Scientist: The target is the Ras-associating domain of bovine growth factor receptor-bound protein 14: KKQVIKVYSEDETSRALEVPSDITARDVCQLLILKNHYIDDHSWTLFEHLPHVGLERTIEDHELVIEVLSNWGMEEENKLYFRKNYA

The starting antibody Fv, numbered sequentially along each chain, is: VH: QVQLQESGPGLVAPSQSLSITCTVSGFSLTSYSVNWVRQPPGKGLEWLGMIKYSGSTAYNSALKSRLSISKDNSKSQVFLKMNSLHTDDTARYYCARDVRGVFAYWGQGTTLTVSS VL: DIVLTQSPASLSASVGETVTITCRASGNIGRYLAWYQQKQGKSPQLLVYSTSYLLDGVPSRFSGSGSGTQYSLKINSLQPEDFGSYYCQHYPSNLLTFGGGTKLEIK

Here is the predicted structure of the unmutated complex.
């Protein structure tokens, strides 16, 4: 029903979030901003970091985070980051 | 501490225009979007529109032709203008700070009465 | 545009009872559903966001649930301070809407 996901910050600290299977990236951003009292300057985004294939990709608002993680397979070094993305 | 406070004319005649000011403190209008919501006496909440941190706006589709939202970042003020007022526009008008669509901070609201 | 229909429009309950308020959407709204409480003469206060997450400081006797088009706010062990009106809200990126409200009166 609910799953625990691990979300990293720029400084490589992490936090565990208990999330439902239908959580979107927009929801995760909202949750993190509200729980941590961050200033929402709209640069905060979720990224997947897949070091073995050299990929870092912004997860778009509508994407289901659990589905993104399910595509990782057994790769232990893949990480989900919440950090500022300055375009 | 985060605060929002609405101020407006109180009483306005039909067919005239409304101008209400939301003065904010404890946060920057360049960082947060602000929404306007009204509540007629004894009735529910109606979203009117928003101005985003960027300055772009979105409006309730049923009211869009009569609404204008603007802001002055340096004065920490957001402005709601509504034209062609009807008695049905009588309501308490609130401004609220947006976090990705939800409103954790609201002003106290200001009452507008539209009457001749 | 999505229309949110709340039920019941009003209800009365005793302290200690459990009540459930529902919000039905005219189309699929995913998790983008929030709940607000408004006490008489006061501004609305956010209780629940993203269907089921409680804002910090909201008592754990409140819980939100739902998916697709049907959503609920449940209040366990009702307290005197819980009376007032409750509104659901759908919040897509550029268009927000509220339900019609549910008035909760404590006997």
């Amino acid at each position: 029903k609910k799953q625990v996901i691990k979300v990293y910050s720029e400084d490589e600290t992490s936090r565990a979030l208990e999330v439902p299977s239908d959580i979107t990236a927009r929801d995760v951003c909202q949750l993190l901003i509200l729980k941590n009292h961050y200033i929402d300057d709209h640069s905060w985004t979720l990224f997947e970091h897949l070091p073995h294939v050299g990929l870092e990709r912004t997860i778009e608002d509508h994407e289901l985070v659990i589905e993104v993680l399910s595509n990782w397979g057994m790769e232990e070094e893949n990480k989900l980051y919440f950090r500022k993305n300055y375009a | 501490q985060v605060q929002l406070q609405e101020s407006g004319p109180g009483l306005v005649a039909p067919s005239q225009s409304l101008s209400i000011t939301c003065t904010v403190s404890g946060f920057s209008l360049t960082s947060y979007s602000v929404n306007w919501v009204r509540q007629p006496p004894g009735k529910g909440l109606e979203w009117l529109g928003m101005i985003k941190y960027s300055g772009s706006t979105a409006y309730n589709s049923a009211l869009k032709s009569r609404l204008s939202i603007s802001k002055d970042n340096s004065k920490s003020q957001v402005f709601l203008k509504m034209n062609s007022l009807h008695t049905d526009d009588t309501a308490r008008y609130y401004c609220a700070r947006d976090v990705r669509g939800v409103f954790a901070y609201w002003g106290q609201g200001t009452t507008l009465t539209v009457s001749s | 545009d999505i229309v949110l229909t709340q039920s019941p429009a009003s209800l009365s309950a005793s302290v200690g009872e459990t009540v459930t308020i529902t919000c039905r959407a005219s189309g699929n709204i995913g998790r983008y559903l929030a709940w607000y409480q408004q006490k008489q003469g006061k501004s609305p206060q956010l209780l629940v966001y993203s269907t089921s997450y409680l804002l910090d400081g909201v008592p754990s006797r409140f819980s939100g649930s739902g998916s697709g088009t049907q959503y609920s706010l449940k209040i366990n062990s009702l307290q005197p301070e819980d009376f007032g009106s409750y509104y659901c809200q759908h919040y897509p990126s550029n268009l927000l809407t509220f339900g019609g409200g549910t008035k909760l009166e404590i006997k």

Colleague: Every structure and effect here is predicted, and none rests on binding measurements.

Scientist: What happens with heavy Ser31 to Asn, Tyr32 to Ile and Ala104 to Val, plus light Tyr32 to Arg?

Colleague: Heavy Ser31 grazes target Asp40 to His42, and heavy Ala104 has no steady contact. Heavy Tyr32 hydrogen-bonds to the target's Tyr38 backbone and lies against Ile39 and Asp40; light Tyr32 bonds to target Thr24 and rests on Arg26 and Asp27. Predicted affinity increases, making this the best design so far. Light Arg32 forms a salt bridge with target Asp27, despite the like charge of Arg26 nearby, and heavy Asn31 meets target Asp41. The charge pair may help, but four swaps share the credit.

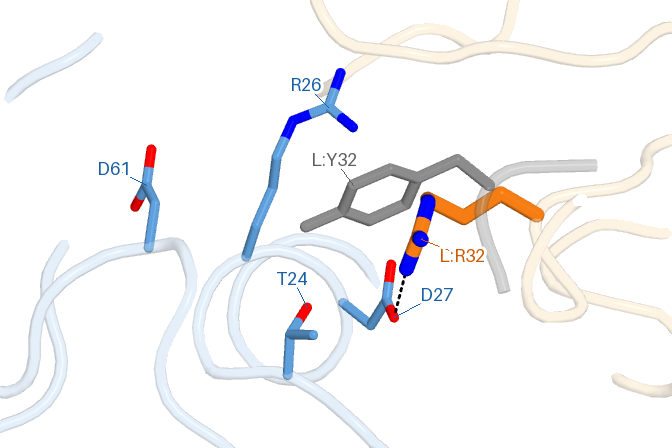
Light Tyr32 to Arg, with the old side chain gray, the new one orange, and target Thr24, Arg26, Asp27 and Asp61 blue. Each close-up shows one of several predicted models, with close polar atoms joined by dashes; a bond that most other predictions lack is treated as absent in the text.

Scientist: From there, heavy Arg100 to Lys and Gly101 to Pro?

Colleague: Arg100 bonds to target Arg26, Gln30, Asp41 and Trp44 and pairs with Asp40, while Gly101 skims Arg26 and Gln30. Predicted affinity decreases sharply, and no reliable complex emerges. Lysine may be unable to reproduce arginine's network, or proline may distort the loop.

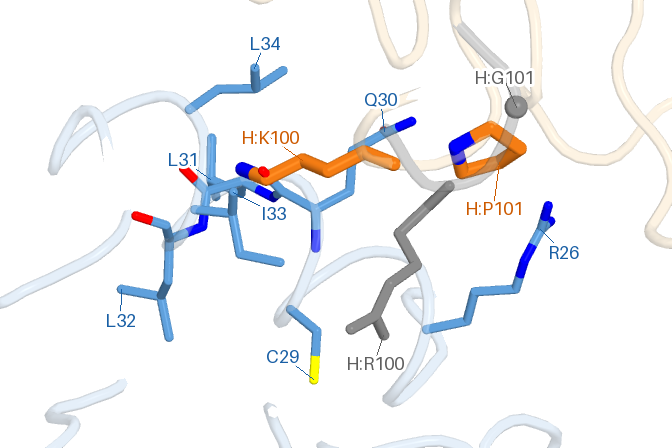
Heavy Arg100 to Lys and Gly101 to Pro, overlaid on the earlier pose near target Arg26 and Gln30.

Scientist: How about heavy Arg97 to Ala with light Ser50 to Phe?

Colleague: Arg97 bonds to the backbone of target Asp40, and Ser50 hardly reaches target Gln30. The pair is predicted to improve binding and is carried forward. Ala97 has no steady contact, but Phe50 covers target Pro20, Ile23 and Asp27, and light Arg32 gains a bond to target Thr24. Burying that partly hydrophobic patch plausibly outweighs the lost backbone bond.

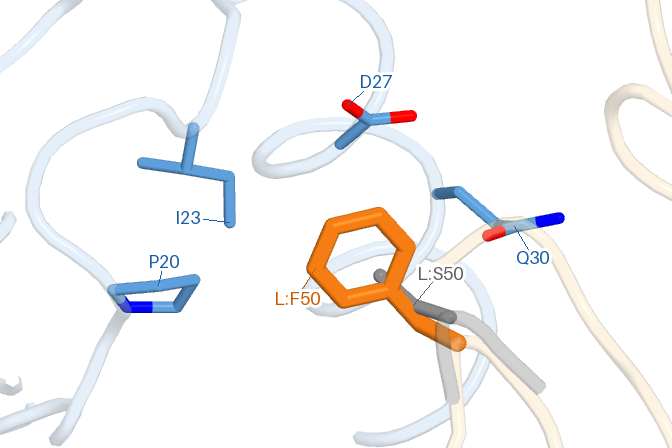
Light Ser50 to Phe beside target Pro20, Ile23, Asp27 and Gln30.

Scientist: Suppose we reverse two swaps: heavy Ala97 to Arg and light Arg32 to Tyr.

Colleague: Ala97 contributes no steady contact, whereas Arg32 holds target Thr24 and Asp27. This variant comes out behind in the prediction, so both reversals are dropped. Tyr32 offers Asp27 a neutral hydrogen bond, and Arg97 only brushes target Ile39 and Asp40. Losing the salt bridge is a likely cost.

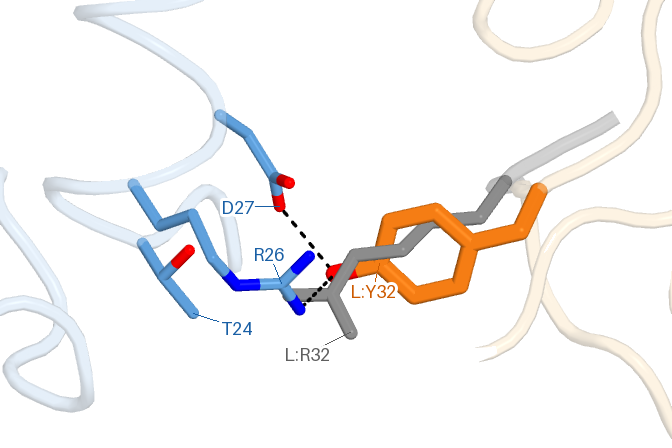
Light Arg32 to Tyr near target Thr24, Arg26 and Asp27.

Scientist: And heavy Ser33 to Ala with light Arg32 to Lys, Phe50 to Arg and Asp56 to Leu?

Colleague: Ser33 grazes target His42, Arg32 pairs with target Asp27, Phe50 covers the Pro20 patch, and Asp56 bonds to target His37. Predicted affinity is much lower, with no dependable pose. Putting a charge on the hydrophobic patch is one suspect among several.

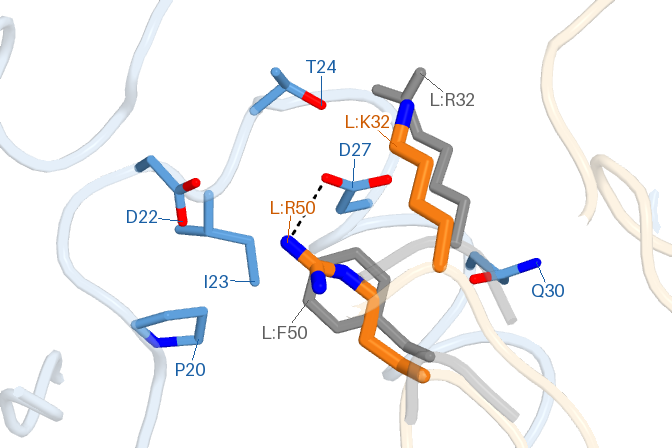
Light Phe50 to Arg and Arg32 to Lys around target Pro20, Ile23, Thr24 and Asp27.

Scientist: What of heavy Phe27 to Asp and Tyr53 to Arg, with light Phe50 to Tyr and Tyr53 to Val?

Colleague: Heavy Phe27 rests on target Ile39 and Asp41, and heavy Tyr53 on target His42. Light Phe50 covers its patch, while light Tyr53 bonds to the target's Glu18 backbone and touches Leu31. The set is predicted to impair binding severely. Light Tyr50 keeps the patch and heavy Arg53 adds a bond to target Asp41, but light Val53 loses the Glu18 bond. Heavy Asp27 also brings negative charge near an acidic target loop, which may hurt.

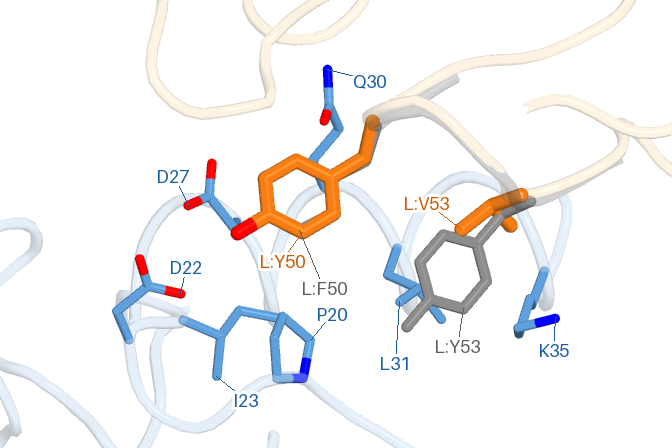
Light Phe50 to Tyr and Tyr53 to Val near target Pro20, Ile23, Asp27 and Leu31.

Scientist: Take heavy Val102 to Ser and light Asp56 to Ser.

Colleague: Val102 lightly touches target Gln30 and Leu34; Asp56 both bonds to and leans on target His37. Predicted affinity decreases. Ser102 gains a bond to Gln30, and Ser56 keeps the His37 bond without the packing. Perhaps the smaller side chains bury less surface, and a new hydrogen bond need not repay the water it displaces.

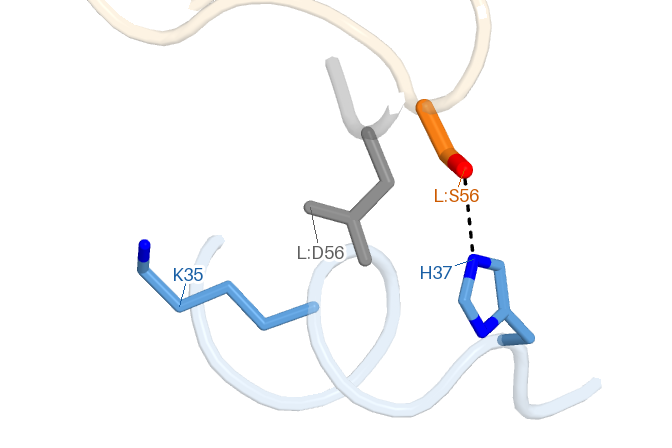
Light Asp56 to Ser beside target Lys35 and His37.

Scientist: What about heavy Arg100 to Ser with light Tyr91 to Phe?

Colleague: In the best design so far, Arg100 forms salt bridges with target Asp40 and Asp61 and bonds to Arg26, Gln30 and Trp44. Tyr91 also bonds to target Gln30. The variant comes out far behind in the prediction. Ser100 still contacts Arg26 and Gln30 but misses both aspartates and Trp44, and Phe91 packs without bonding. Either loss could matter, though arginine's looks larger.

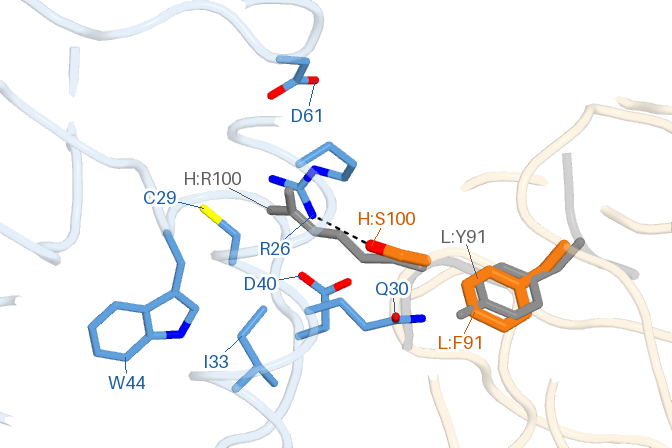
Heavy Arg100 to Ser and light Tyr91 to Phe among target Arg26, Gln30, Asp40, Trp44 and Asp61.

Scientist: How do heavy Ser33 to Thr and light Ser52 to Ile fare?

Colleague: The serines just skim target His42 and Lys2, respectively. Predicted affinity is essentially unchanged, and neither swap is kept. Thr33 remains marginal, and Ile52 reaches target Pro20 without evident benefit, suggesting tolerant positions at the rim.

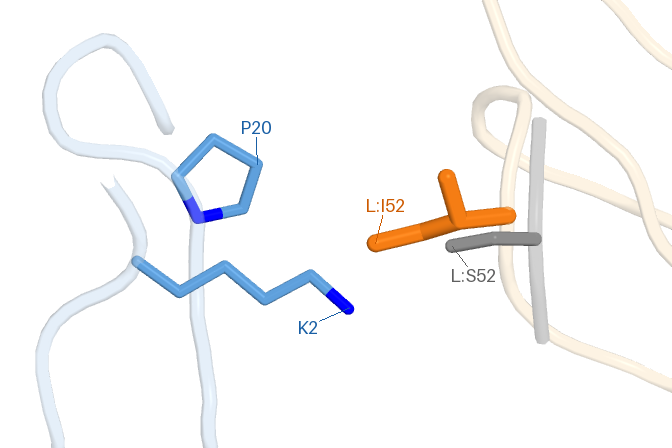
Light Ser52 to Ile near target Lys2 and Pro20.

Scientist: And heavy Asn31 to Val with Ile32 to Leu?

Colleague: Asn31 lies against target Asp41, and Ile32 brushes Ile39, Asp40 and His42. The prediction is about level, so the best design so far stands. Val31 keeps the Asp41 contact and bonds to His42 through its backbone, while Leu32 has no steady contact. Asparagine's amide seems dispensable here.

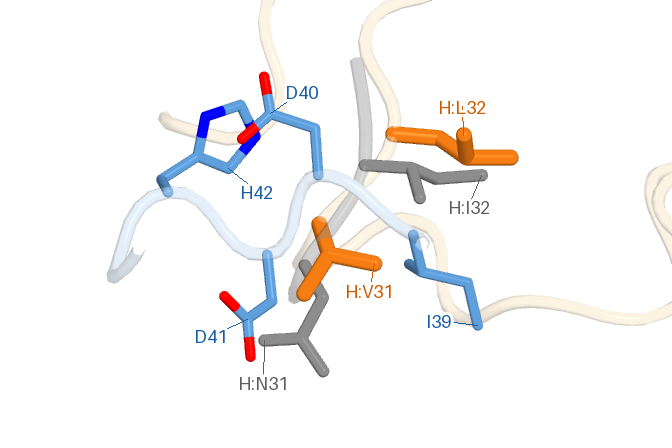
Heavy Asn31 to Val and Ile32 to Leu along target Ile39, Asp40, Asp41 and His42.

Scientist: Consider heavy Ser33 to Asn and Arg100 to Tyr, with light Arg32 to Tyr and Phe50 to Ser.

Colleague: Ser33 grazes target His42, the arginines pair with target aspartates, and Phe50 covers target Pro20, Ile23 and Asp27. Predicted affinity is far lower. Tyr100 packs along the target helix at Arg26, Cys29, Gln30 and Ile33, but both arginines' salt bridges vanish and Ser50 leaves the patch. Helix packing apparently cannot offset those combined losses, even with a new bridge from light Arg31 to target Asp27.

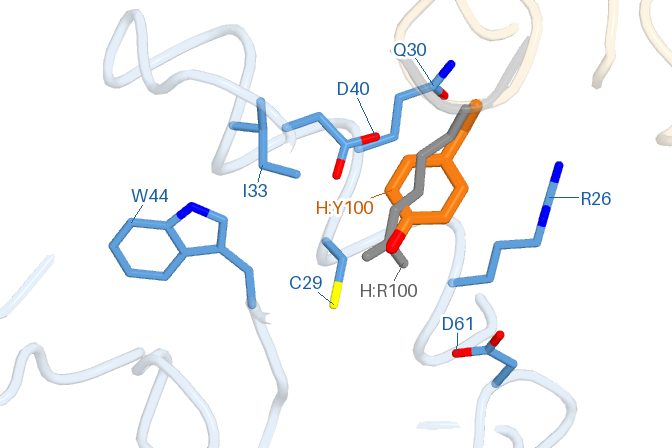
Heavy Arg100 to Tyr among target Arg26, Cys29, Gln30, Ile33, Asp40 and Asp61.

Scientist: What follows from light Arg32 to Gly and Leu55 to Trp?

Colleague: Arg32 engages target Thr24 and Asp27, and Leu55 scarcely meets target Leu34. These swaps are predicted to impair binding greatly. Trp55 gains contact with Leu34 and His37, but Gly32 holds nothing. That again suggests the Asp27 bridge matters, although the bulky tryptophan could also be at fault.

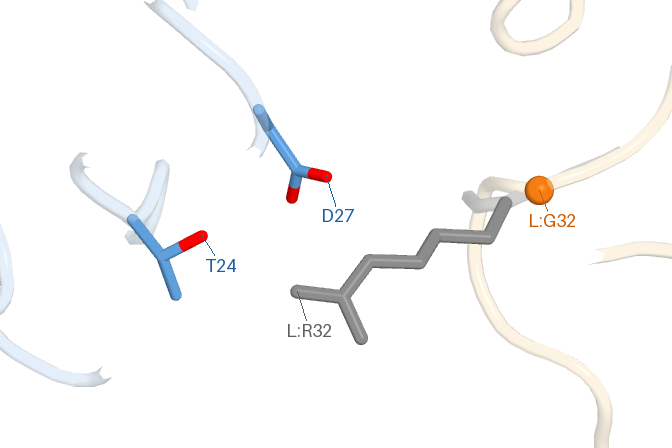
Light Arg32 to Gly beside target Thr24 and Asp27.

Scientist: Suppose heavy Asn31 to Ser accompanies light Phe50 to Ser.

Colleague: Asn31 touches target Asp41, and Phe50 sits on the Pro20 patch. Predicted affinity decreases. Ser31 preserves its contact, whereas Ser50 only grazes target Gln30, and light Arg31 slips off Pro20. Since heavy position 31 tolerated valine, the missing ring is the likelier cause.

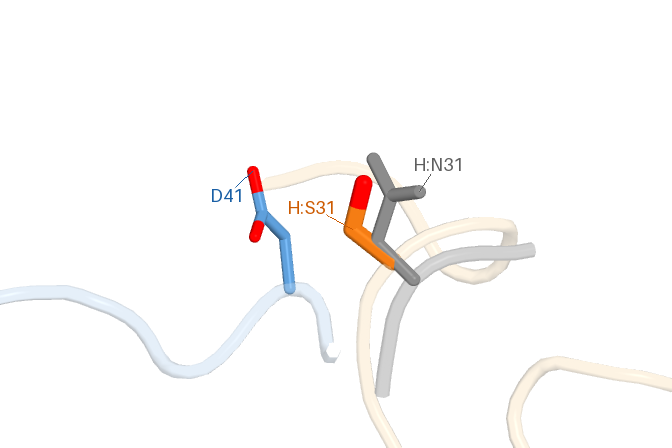
Heavy Asn31 to Ser next to target Asp41.

Scientist: How about heavy Tyr105 to Thr with light Arg31 to Gln, Leu55 to Ile and Asp56 to Asn?

Colleague: Tyr105 skims target Tyr38 and Ile39, and Leu55 skims target Leu34. Arg31 rests on target Pro20 and pairs with Asp22, while Asp56 holds target His37. Predicted affinity hardly moves, and the swaps are set aside. Gln31 retains Pro20 and Asn56 retains both His37 interactions. The lost Asp22 bridge appears less important than the one to Asp27.

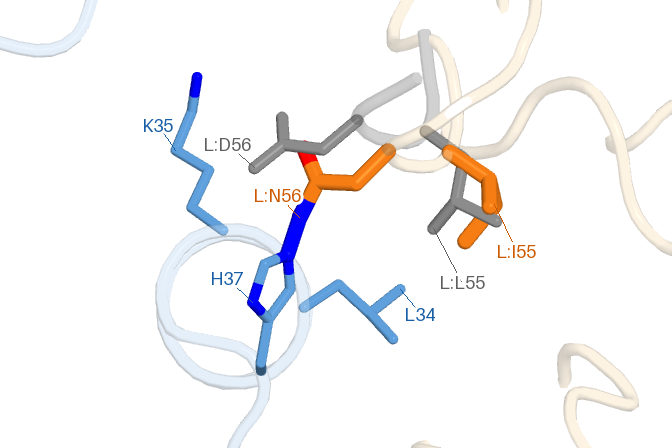
Light Asp56 to Asn and Leu55 to Ile near target Leu34, Lys35 and His37.

Scientist: And light Tyr49 to Leu with Asp56 to Arg?

Colleague: Tyr49 lies across target Leu31 and Leu34, and Asp56 holds target His37. The variant comes out behind in the prediction. Both replacements keep those contacts, so the cause is unclear. Light Tyr91 does lose its bond to target Gln30, which may contribute.

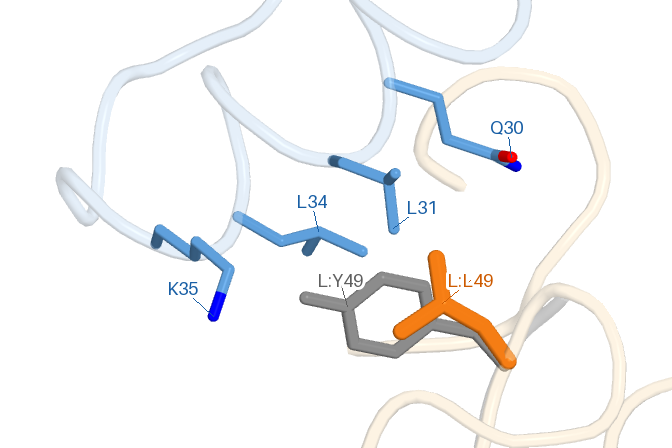
Light Tyr49 to Leu against target Gln30, Leu31, Leu34 and Lys35.

Scientist: What happens with heavy Asn31 to Met and light Arg32 to Glu, Tyr53 to Pro and Tyr91 to Phe?

Colleague: In that order, the old residues engage target Asp41; Thr24 and Asp27; Glu18 and Leu31; and Gln30. Predicted affinity decreases steeply, leaving no trustworthy pose. Glutamate would probably repel Asp27, and two hydrogen-bonding hydroxyls disappear, but the effects cannot be separated.

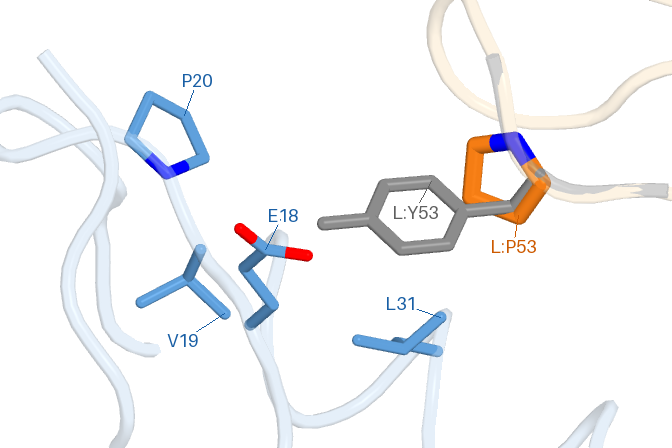
Light Tyr53 to Pro, overlaid on the earlier pose near target Glu18, Val19, Pro20 and Leu31.

Scientist: Take heavy Ser33 to Asn with light Pro92 to Ala.

Colleague: Ser33 grazes target His42, and Pro92 has no steady contact. Predicted affinity is higher, and this becomes the best design so far. Neither replacement adds a direct contact. Light Phe50 extends to target Leu31, while light Arg32 loses its Thr24 bond and heavy Arg100 its backbone bond to target Arg26. These shifts do not explain the gain; altered loop flexibility is only a guess.

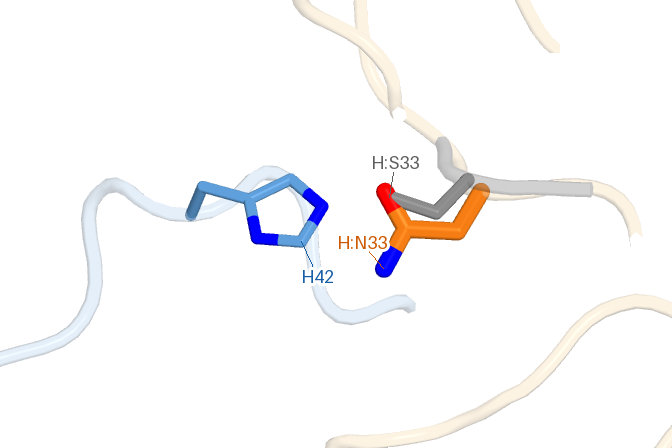
Heavy Ser33 to Asn beside target His42.

Scientist: From that design, heavy Val99 to Arg and light Tyr91 to Arg?

Colleague: Val99 nestles against target Ile33, Leu34 and Asp40, with a backbone bond to Gln30, which Tyr91 also binds. The variant falls far behind in the prediction. Arg99 trades all that for a bond to the target's Tyr38 backbone, and Arg91 merely brushes the positively charged target Arg26. Long, charged side chains seem ill suited to these spots on the helix.

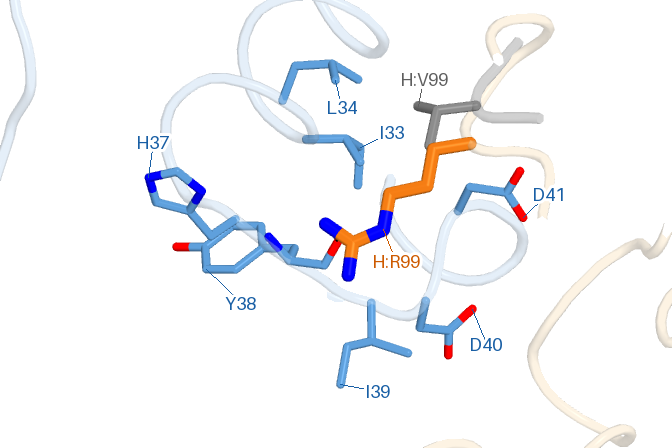
Heavy Val99 to Arg near target Ile33, Leu34, Tyr38 and Asp40.

Scientist: Which design is best overall?

Colleague: The one carrying heavy Asn31, Ile32, Asn33, Ala97 and Val104 with light Arg32, Phe50 and Ala92. Its interface is confidently modelled, and its predicted affinity is far higher than at the start: VH: QVQLQESGPGLVAPSQSLSITCTVSGFSLTNINVNWVRQPPGKGLEWLGMIKYSGSTAYNSALKSRLSISKDNSKSQVFLKMNSLHTDDTARYYCAADVRGVFVYWGQGTTLTVSS VL: DIVLTQSPASLSASVGETVTITCRASGNIGRRLAWYQQKQGKSPQLLVYFTSYLLDGVPSRFSGSGSGTQYSLKINSLQPEDFGSYYCQHYASNLLTFGGGTKLEIK

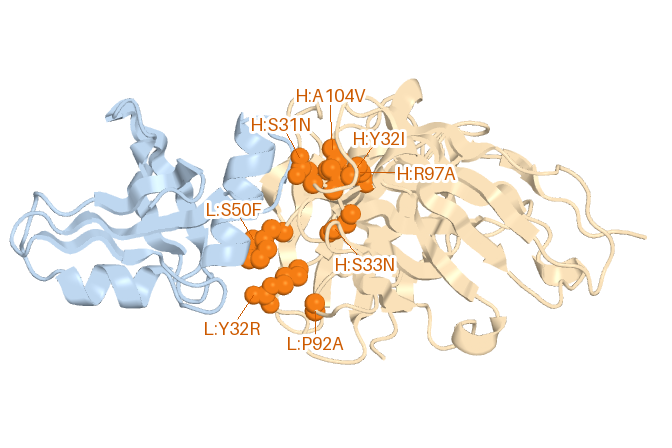
The final complex, with the target pale blue, the binder pale orange and side chains that differ from the start as orange spheres.

Scientist: So what does this target want from a binder?

Colleague: The predictions favor arginines placed at its aspartates: heavy Arg100 at target Asp40, also bonding to Gln30 and Trp44, and light Arg32 at target Asp27. They favor hydrophobic cover too, with light Phe50 over target Pro20, Ile23 and Leu31, heavy Val99 against target Ile33 and Leu34, and light Tyr49 across target Leu31 and Leu34. Light Tyr91 and Tyr53 supply hydrogen bonds to target Gln30 and Glu18, and light 56 suits Asp or Asn at target His37. Heavy 31 and 33 and light 31 and 52 look more forgiving.

Since swaps came in groups, these assignments are inferences. Still, the predictions argue against replacing heavy Arg100 or light Arg32, shrinking light Phe50, or putting charges at light 50, light 91 and heavy 99.